Researcher: The target is the GW domain of the bifunctional autolysin from Staphylococcus epidermidis. Its site consists mostly of strands, with a few loop and helix residues. The binder is an antibody Fv, numbered sequentially along each chain.

Target sequence: KQTQSIGKYSVKPTNNGLYSIAWGTKNQQLLAPNTLANQAFNASKAVYVGKDLYLYGTVNNRTGWIAAKDLIQNST

Starting design: VH: EVQLVESGGGLVQPGGSLRLSCAASGFTYIITESNWVRQAPGKGLEWVGQIRNLGPSTTTHYAESVKGRFTISRDDSKNSLYLQMNSLKTEDTAVYYCARSSIVIPEDFYWGQGTTVTVSS VL: DIVMTQTPLSLSVTPGQPASISCKSSQSLLSLLGIYYFNWVLQKPGQSPQRLIYEASNRDSGVPDRFSGSGSGTDFTLKISRVEAEDVGVYYCMQDADGLTFGQGTKLEIK

Predicted complex (target, then binder):
């Protein structure tokens, strides 16, 4: 199946939250910014909305979209 | 340490073709933007084109001056970027640089040392 | 296409004096997420280009703090508070919102 990982990341303390769609408003927020700080995010796909990249993945047992700017790559 | 090494430059006649390579080492990102940038003798920097890898999908975009003649591709198994240049013109004479970055980590942006292409009769 | 217009194209500075380079883009480089897709690049004599500033104001690693970037929307400025001999080279502004597009370059020389 197509659930291949495209990276493991950490969520920045100053982030915009996790959303059900890539260009989500507050009504589409699945997880608030404070609940995501420093949590592991496992990405499975990505999309551009305008100039900005968003990643889709799983954090805190929820699946949704987060802005790429809100992530730090967990590199070895 | 990340290193980008371009190769494949040389002397070619107008109308000819040339294939440039950019071999990366230490560059381990999945979500990437890779660009070719050139610099004609005594001139400024000019963008040639880019390839973005978003995991399963890739997109390419080209400067108008090379569209239809140049093609950017990747070989993931060799961590390499390629520029296929066809129908070369004297104005394509330049040093060609690859520039690669992680889209997610904007701090991680790297340039190669360049490879020289001379198009002349 | 996004056009980048850079001024001045040449700058001759006495060591220790400040320098300022301006760049205007034909379109806003600010995204809805508040990201400036704007960079400053330096090419020292005989070297490959190297990025100095990303996202308009963030210095890359190893860049001295006498370099600062600022701007908003379409108007951007690079300032060097005290020019040193090692700062000679050609400075390019560069957008990375849609492809890469460079300004024409500003050649900085020491008087």
């Amino acid at each position: 199946k197509q659930t291949q990982s495209i990276g493991k990341y950490s969520v920045k303390p100053t982030n915009n939250g996790l959303y059900s769609i890539a260009w989500g408003t507050k009504n589409q927020q699945l997880l608030a910014p404070n609940t995501l700080a420093n949590q592991a995010f496992n990405a499975s796909k990505a999309v551009y909305v305008g100039k900005d990249l968003y990643l889709y993945g799983t954090v805190n047992n929820r699946t949704g979209w987060i802005a790429a700017k809100d992530l730090i790559q967990n590199s070895t | 340490e990340v290193q980008l090494v371009e190769s494949g430059g040389g002397l070619v006649q107008p109308g000819g073709s040339l294939r440039l390579s950019c071999a990366a080492s230490g560059f381990t990102y999945i979500i990437t933007e890779s660009n070719w940038v050139r610099q004609a003798p005594g001139k400024g920097l000019e963008w040639v084109g880019q390839i973005r890898n978003l995991g399963p999908s890739t997109t390419t975009h080209y400067a108008e001056s090379v569209k239809g003649r140049f093609t950017i591709s990747r070989d993931d198994s060799k961590n390499s970027l390629y520029l296929q240049m066809n129908s070369l013109k004297t104005e394509d004479t330049a040093v060609y640089y690859c520039a690669r970055s992680s889209i997610v980590i904007p701090e991680d942006f790297y340039w190669g040392q360049g490879t020289t292409v001379t198009v002349s009769s | 296409d996004i056009v980048m217009t850079q001024t001045p194209l040449s700058l001759s500075v006495t060591p220790g004096q400040p320098a300022s380079i301006s760049c205007k883009s034909s379109q806003s480089l600010l995204s809805l997420l508040g990201i400036y897709y704007f960079n400053w690049v330096l090419q020292k004599p005989g070297q490959s280009p190297q990025r100095l500033i990303y996202e308009a104001s963030n210095r890359d690693s190893g860049v001295p703090d006498r370099f600062s970037g600022s701007g908003s929307g379409t108007d951007f400025t690079l300032k060097i508070s005290r020019v040193e001999a090692e700062d000679v080279g050609v400075y390019y502004c560069m957008q990375d919102a849609d492809g890469l597009t460079f300004g024409q370059g500003t050649k900085l020389e020491i008087k």

Modeller: Every structure here, and every gain, loss or neutral effect, is a computational estimate rather than a measurement. At the start, VH lies against target Ile6, Tyr9, Tyr48, Leu53, Leu55 and Gln73. VL covers target Trp23, Lys51, Asp52, Tyr54, Ala67 and Lys69. Each variant is ranked against the running best.

Researcher: Is the variant with VL Leu32Pro and VL Ala97Leu predicted to bind worse than the start?

Modeller: Yes, worse. VL Leu32 rests against target Trp23, whereas the shorter proline only grazes Trp23 and Asp52. VL Leu97 meets target Lys51 as alanine did. That lysine gains a salt bridge to VL Asp98 but loses its packing with VL Ser31 and Tyr37. Lost packing may outweigh the gains, and the start remains the running best.

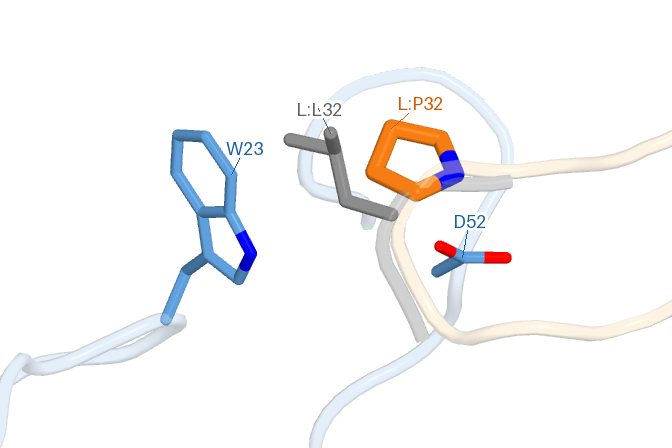
VL Leu32Pro beside target Trp23 and Asp52, with the old side chain gray, the new one orange and target residues blue. The close-ups each come from a single predicted structure, whose polar contacts are dashed; the text goes by what most predictions agree on, which may be fewer bonds.

Researcher: Do VH Ile31Tyr, VH Pro56Ser and VL Tyr37His make a better or a worse binder?

Modeller: A far worse one, by prediction. No reliable pose emerges, so only the old contacts offer clues. VH Ile31 sits against target Ile6 and Leu55, where tyrosine may be too bulky. VL Tyr37 hydrogen-bonds to target Asp52 and the Lys51 backbone, which histidine may not reach. VH Pro56 has little contact to lose.

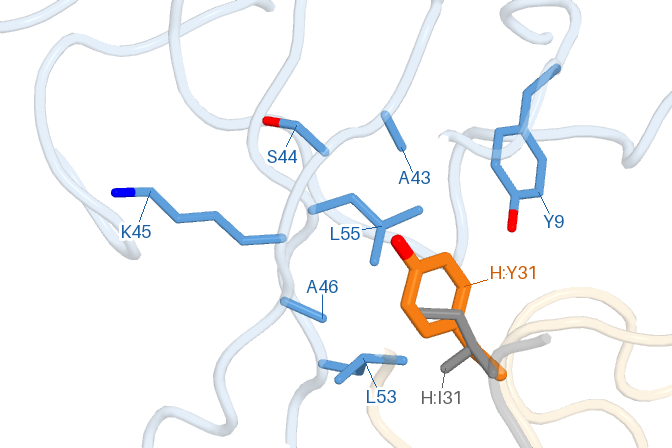
VH Ile31Tyr with target Tyr9, Ala46, Leu53 and Leu55.

Researcher: Rate VL Leu32Ser, Leu33Arg and Tyr37Val together: helps, hurts, or neutral?

Modeller: Neutral in the predictions, so the start stays. VL Val37 gives up tyrosine's hydrogen bonds, but VL Ser32 now bonds to target Asp52. VL Arg33 keeps the backbone bond to that aspartate and adds a hydrogen bond to target Tyr54. The pose shifts, and VH Ile30 and Ile31 leave target Ile6. The new polar contacts plausibly offset the losses.

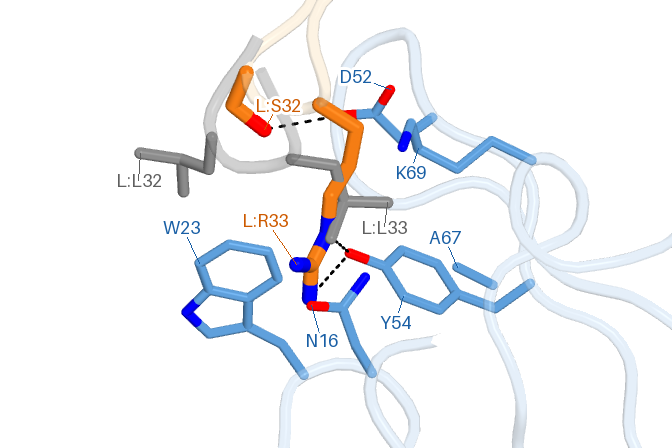
VL Leu33Arg and Leu32Ser with target Trp23, Asp52, Tyr54 and Lys69.

Researcher: Explain whether VH Ile31Phe, VH Val104Met and VL Tyr37Asp gain or lose affinity.

Modeller: They lose a great deal of predicted affinity, and the binder's placement becomes uncertain. Aspartate at VL 37 would bring a negative charge near target Asp52. The larger VH residues might crowd target Ile6, Leu55 and Tyr9, which their predecessors touch. This step cannot separate those explanations.

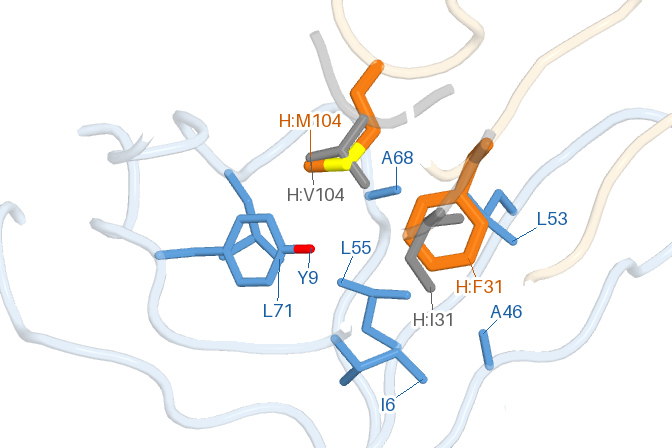
VH Ile31Phe and Val104Met with target Ile6, Tyr9, Leu55 and Leu71.

Researcher: Do VH Arg52Ile, VL Leu32Pro and VL Ala97Leu weaken or strengthen the association?

Modeller: Neither, as modelled, so they are set aside. VH Ile52 lies against target Tyr48 as arginine did. VL Pro32 loses target Trp23, while VL Leu97 adds a backbone hydrogen bond to target Lys51. The VL pair ranks worse on its own, so Arg52Ile appears to compensate here, perhaps helped by a new contact between VH Leu54 and target Ala46.

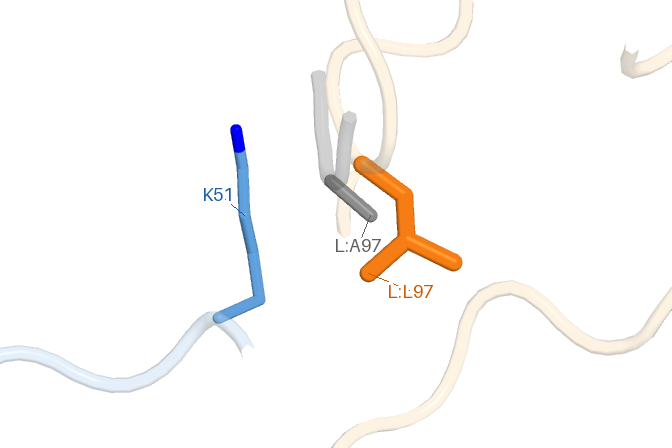
VL Ala97Leu beside target Lys51.

Researcher: With just VH Arg52Ile and VL Ala97Leu, does the variant bind more tightly than the running best?

Modeller: No, it is predicted to bind far less tightly, with no dependable pose. The original residues touch target Tyr48 and Lys51, respectively. The only difference from the previous step is leucine instead of proline at VL 32, which suggests that these mutations depend on one another. The contacts do not explain how.

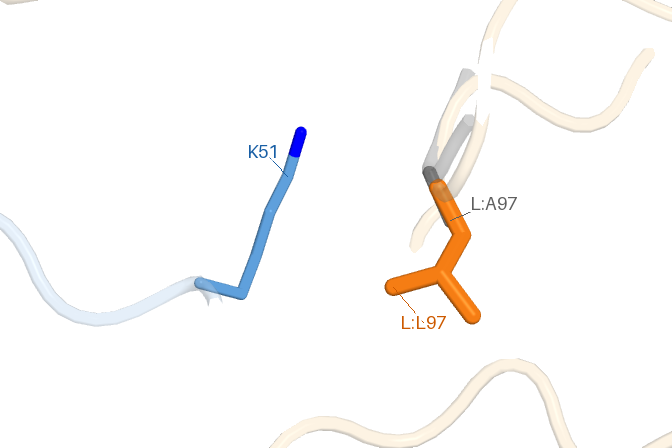
VL Ala97Leu and target Lys51, with the old binder laid onto the new pose.

Researcher: Is VH Ile105Gln with VL Ala97Leu worse at binding than the running best?

Modeller: No, it is predicted to be better, and becomes the running best. VH Ile105 simply leans on target Gln73. Glutamine keeps that contact, reaches target Ile72 and hydrogen-bonds to the Gln73 backbone, something an isoleucine side chain cannot do. VL Leu97 stays against target Lys51. The new bond is a plausible cause, though neither mutation is isolated.

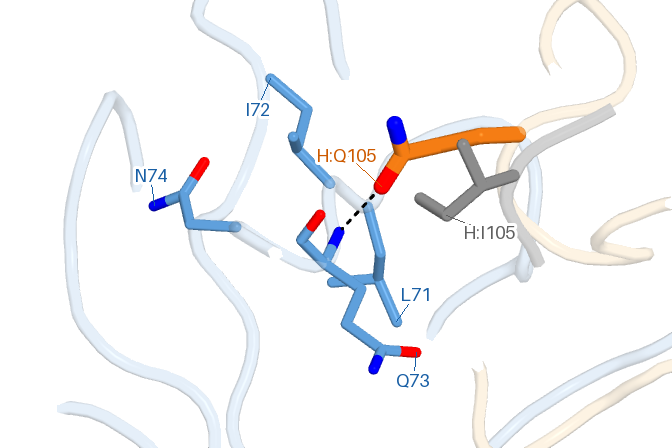
VH Ile105Gln with target Leu71, Ile72, Gln73 and Asn74.

Researcher: Does VH Pro106Arg turn that design into a better or a worse binder?

Modeller: A slightly better one, by prediction, and it is carried forward. Neither residue at this CDR-H3 position touches the target consistently, so direct contacts do not explain the gain. Removing proline's backbone constraint might let the loop settle differently.

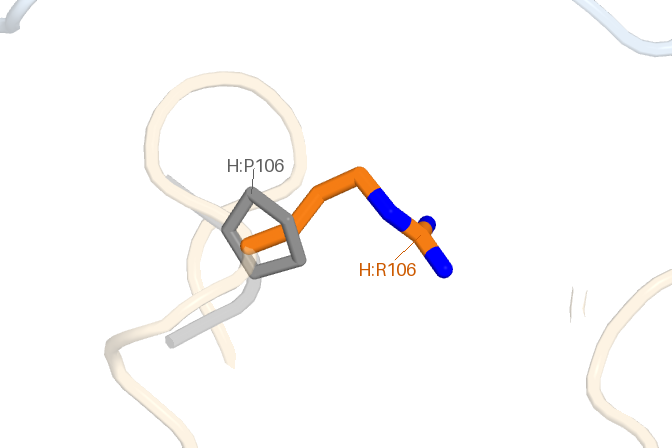
VH Pro106Arg, with no target residue close enough to be drawn.

Researcher: How do VH Val104Leu and Gln105Leu rate: helpful, harmful, or neutral?

Modeller: Very harmful to computed binding. In the running best, VH Val104 nestles among target Tyr9, Leu55 and Leu71. Leucine keeps Tyr9 but trades the others for Ala68 and Gln73, suggesting a poorer fit in that hydrophobic patch. VH Leu105 loses target Ile72 and the bond to the Gln73 backbone. VL Leu33 also loses its backbone bond to target Asp52.

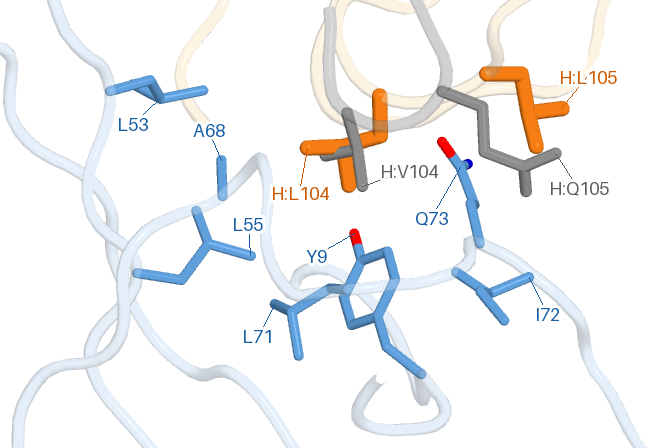
VH Val104Leu and Gln105Leu with target Tyr9, Leu55, Leu71, Ile72 and Gln73.

Researcher: Is affinity gained or lost with VH Tyr29Asn, Pro56Met and Ile103Val?

Modeller: Predicted affinity is lost, although each new residue finds a partner. VH Asn29 hydrogen-bonds to target Gln73 where tyrosine packed, VH Met56 reaches target Gln4, and VH Val103 touches target Tyr48 as well as Leu53. The cost may lie elsewhere: VH Ile31 leaves target Ile6 and Leu55, and VH Gln105 loses its hydrogen bond.

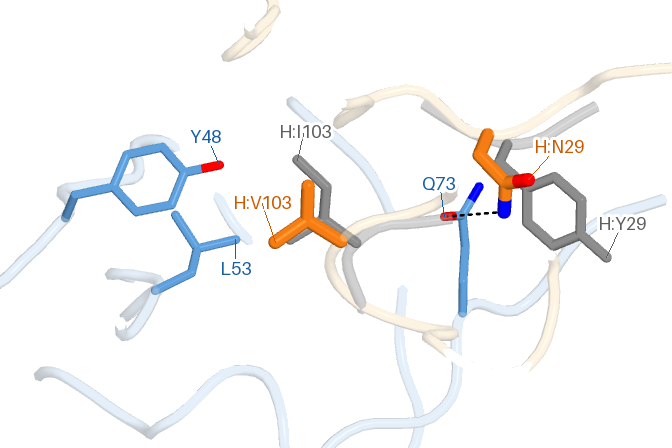
VH Ile103Val and Tyr29Asn with target Tyr48, Leu53 and Gln73.

Researcher: Do VH Tyr29Gln and VL Ser31His weaken or strengthen the association?

Modeller: They greatly weaken the modelled association, leaving no trustworthy pose. VH Tyr29 lies against target Gln73, and the small VL Ser31 hydrogen-bonds to target Asp52. A histidine ring may not fit in serine's place, but either mutation could be responsible.

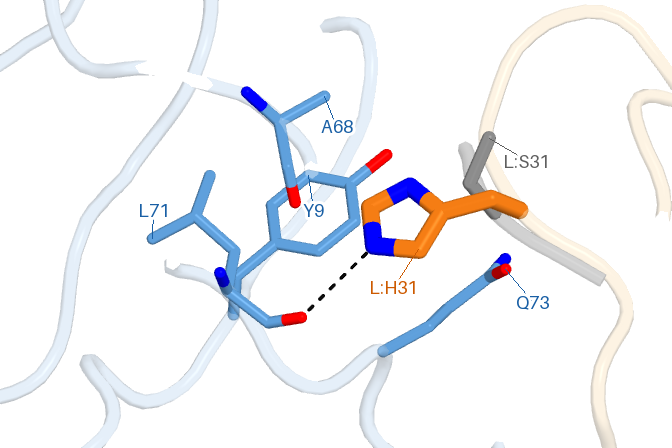
VL Ser31His and target Tyr9, Ala68, Leu71 and Gln73, with the old binder laid onto the new pose.

Researcher: Does the variant with VH Leu54Asp, Pro56Leu and Ile103Leu bind more tightly?

Modeller: No, about as tightly in the predictions, so the running best stands. VH Asp54 gives up leucine's packing against target Tyr48 and Leu53, and VH Leu103 only brushes that pair. VH Leu56, however, reaches target Gln4, Ile6 and Lys45, where proline merely grazed Ile6. Packing gained on one patch may balance packing lost on another.

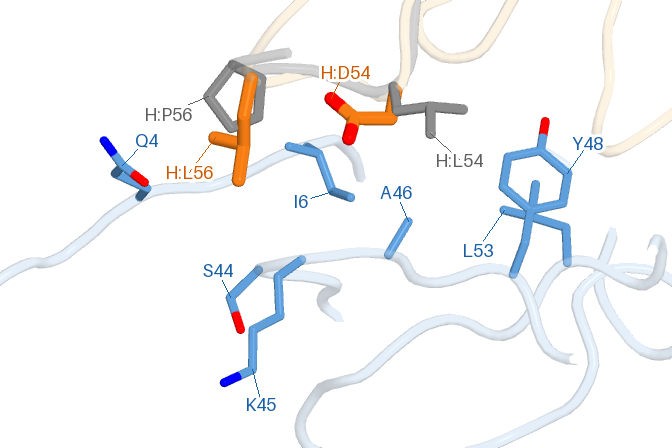
VH Pro56Leu and Leu54Asp with target Gln4, Ile6, Lys45, Tyr48 and Leu53.

Researcher: Is VH Ser57Asp worse at binding than the running best?

Modeller: No, their predicted binding is comparable, and serine stays. Neither side chain at this CDR-H2 position has a stable target contact. A salt bridge between VL Asp98 and target Lys51 disappears without evident cost.

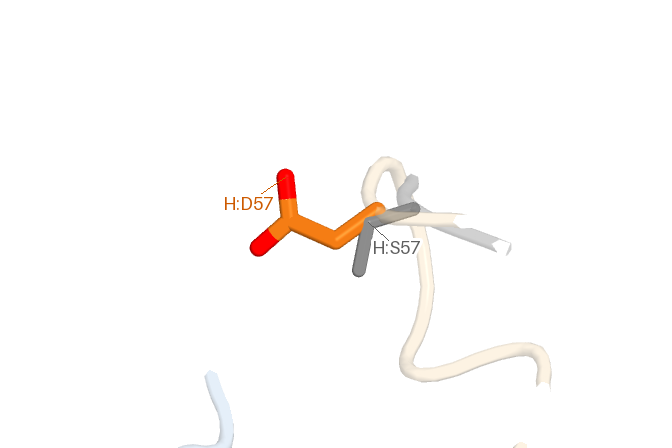
VH Ser57Asp, with no target residue near enough to show.

Researcher: Does VH Asp108Ser make a better or a worse binder?

Modeller: Neither; computed binding stays comparable, and aspartate is kept. This CDR-H3 position makes no lasting target contact before or after, which may be why removing its charge matters little.

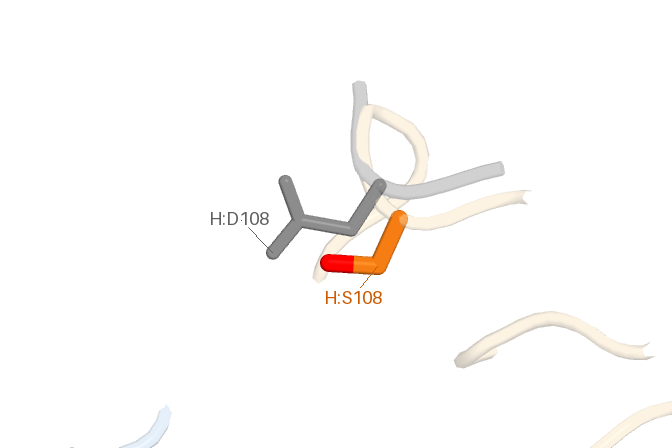
VH Asp108Ser, with no target residue within drawing distance.

Researcher: Rate VH Val104Glu, VL Leu32Trp and VL Tyr37Arg: do they help, hurt, or do neither?

Modeller: They hurt predicted binding severely, and the pose is unresolved. Glutamate would put a charge into valine's hydrophobic patch. Arginine may not reproduce tyrosine's bonds to target Lys51 and Asp52, and tryptophan may crowd target Trp23 where leucine fits. Any of these could contribute.

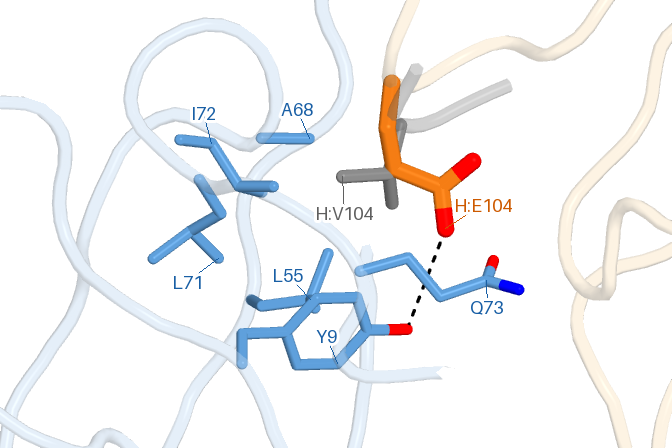
VH Val104Glu with target Tyr9, Leu55, Ala68 and Leu71.

Researcher: Explain whether VH Arg52Ile, VH Ile103Ala and VL Leu32Pro gain or lose affinity.

Modeller: They gain predicted affinity, giving a new running best. VH Ile52 keeps the contact with target Tyr48, VL Pro32 keeps target Trp23, and VH Ala103 largely lets go of target Leu53. Meanwhile, VH Glu33 gains a hydrogen bond to target Tyr48 and a salt bridge to Lys51, which parts from VL Asp98. Removing arginine's charge and isoleucine's bulk may give VH Glu33 access, but the credit belongs to the combination.

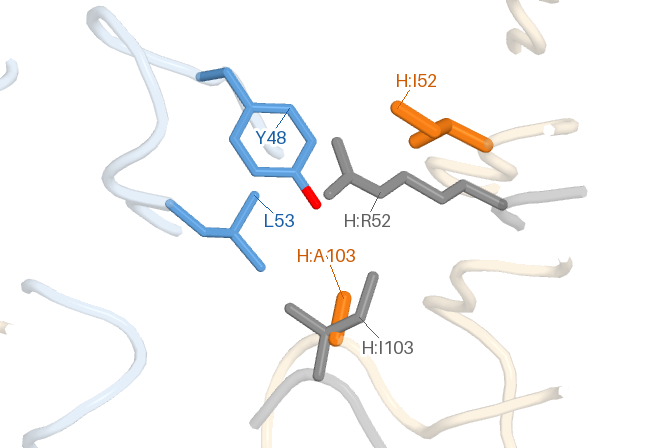
VH Ile103Ala and Arg52Ile with target Tyr48 and Leu53.

Researcher: Which design ranks best overall?

Modeller: That one. It carries VH Arg52Ile, Ile103Ala, Ile105Gln and Pro106Arg, with VL Leu32Pro and Ala97Leu. It is predicted to bind far better than the start, with moderate confidence in the modelled interface.

Final design: VH: EVQLVESGGGLVQPGGSLRLSCAASGFTYIITESNWVRQAPGKGLEWVGQIINLGPSTTTHYAESVKGRFTISRDDSKNSLYLQMNSLKTEDTAVYYCARSSAVQREDFYWGQGTTVTVSS VL: DIVMTQTPLSLSVTPGQPASISCKSSQSLLSPLGIYYFNWVLQKPGQSPQRLIYEASNRDSGVPDRFSGSGSGTDFTLKISRVEAEDVGVYYCMQDLDGLTFGQGTKLEIK

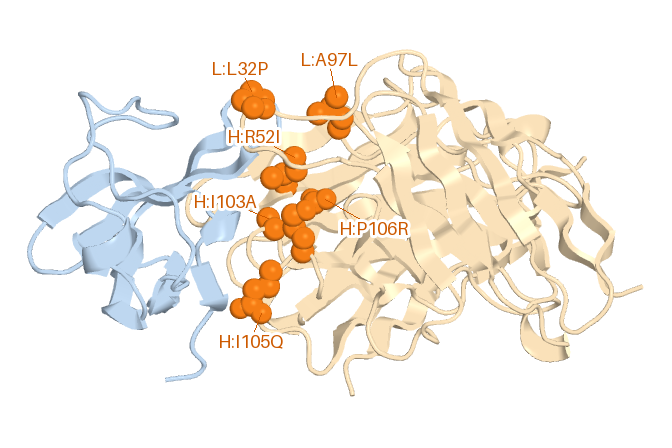
The whole final complex, with the target pale blue, the binder pale orange and side chains that differ from the start as orange spheres.

Researcher: What does this target want from a binder?

Modeller: The predictions favor polar partners around target Lys51 and Asp52: hydroxyls at VL Ser31 and Tyr37, the backbone of VL Leu33, and an acid at VH 33. They also favor glutamine at VH 105, bonded to the backbone of target Gln73.

Around those bonds, they favor modestly sized hydrophobic side chains. VH Val104 covers target Tyr9 and Leu55, VH Ile30 and Ile31 cover target Ile6, and VH Ile52 and Leu54 cover target Tyr48. VL Leu33 and Ile35 lie along target Lys69, and VL Leu97 along target Lys51.

They disfavor combinations with aromatics at VH 31, larger or charged residues at VH 104, histidine at VL 31, or histidine, aspartate or arginine at VL 37, although none of these is assessed alone. Losing VL Tyr37 is tolerated only in the variant whose neighboring residues supply new hydrogen bonds. VH Ile52, VL Pro32 and VL Leu97 each appear in both better and worse variants, so the predictions favor them only in suitable company.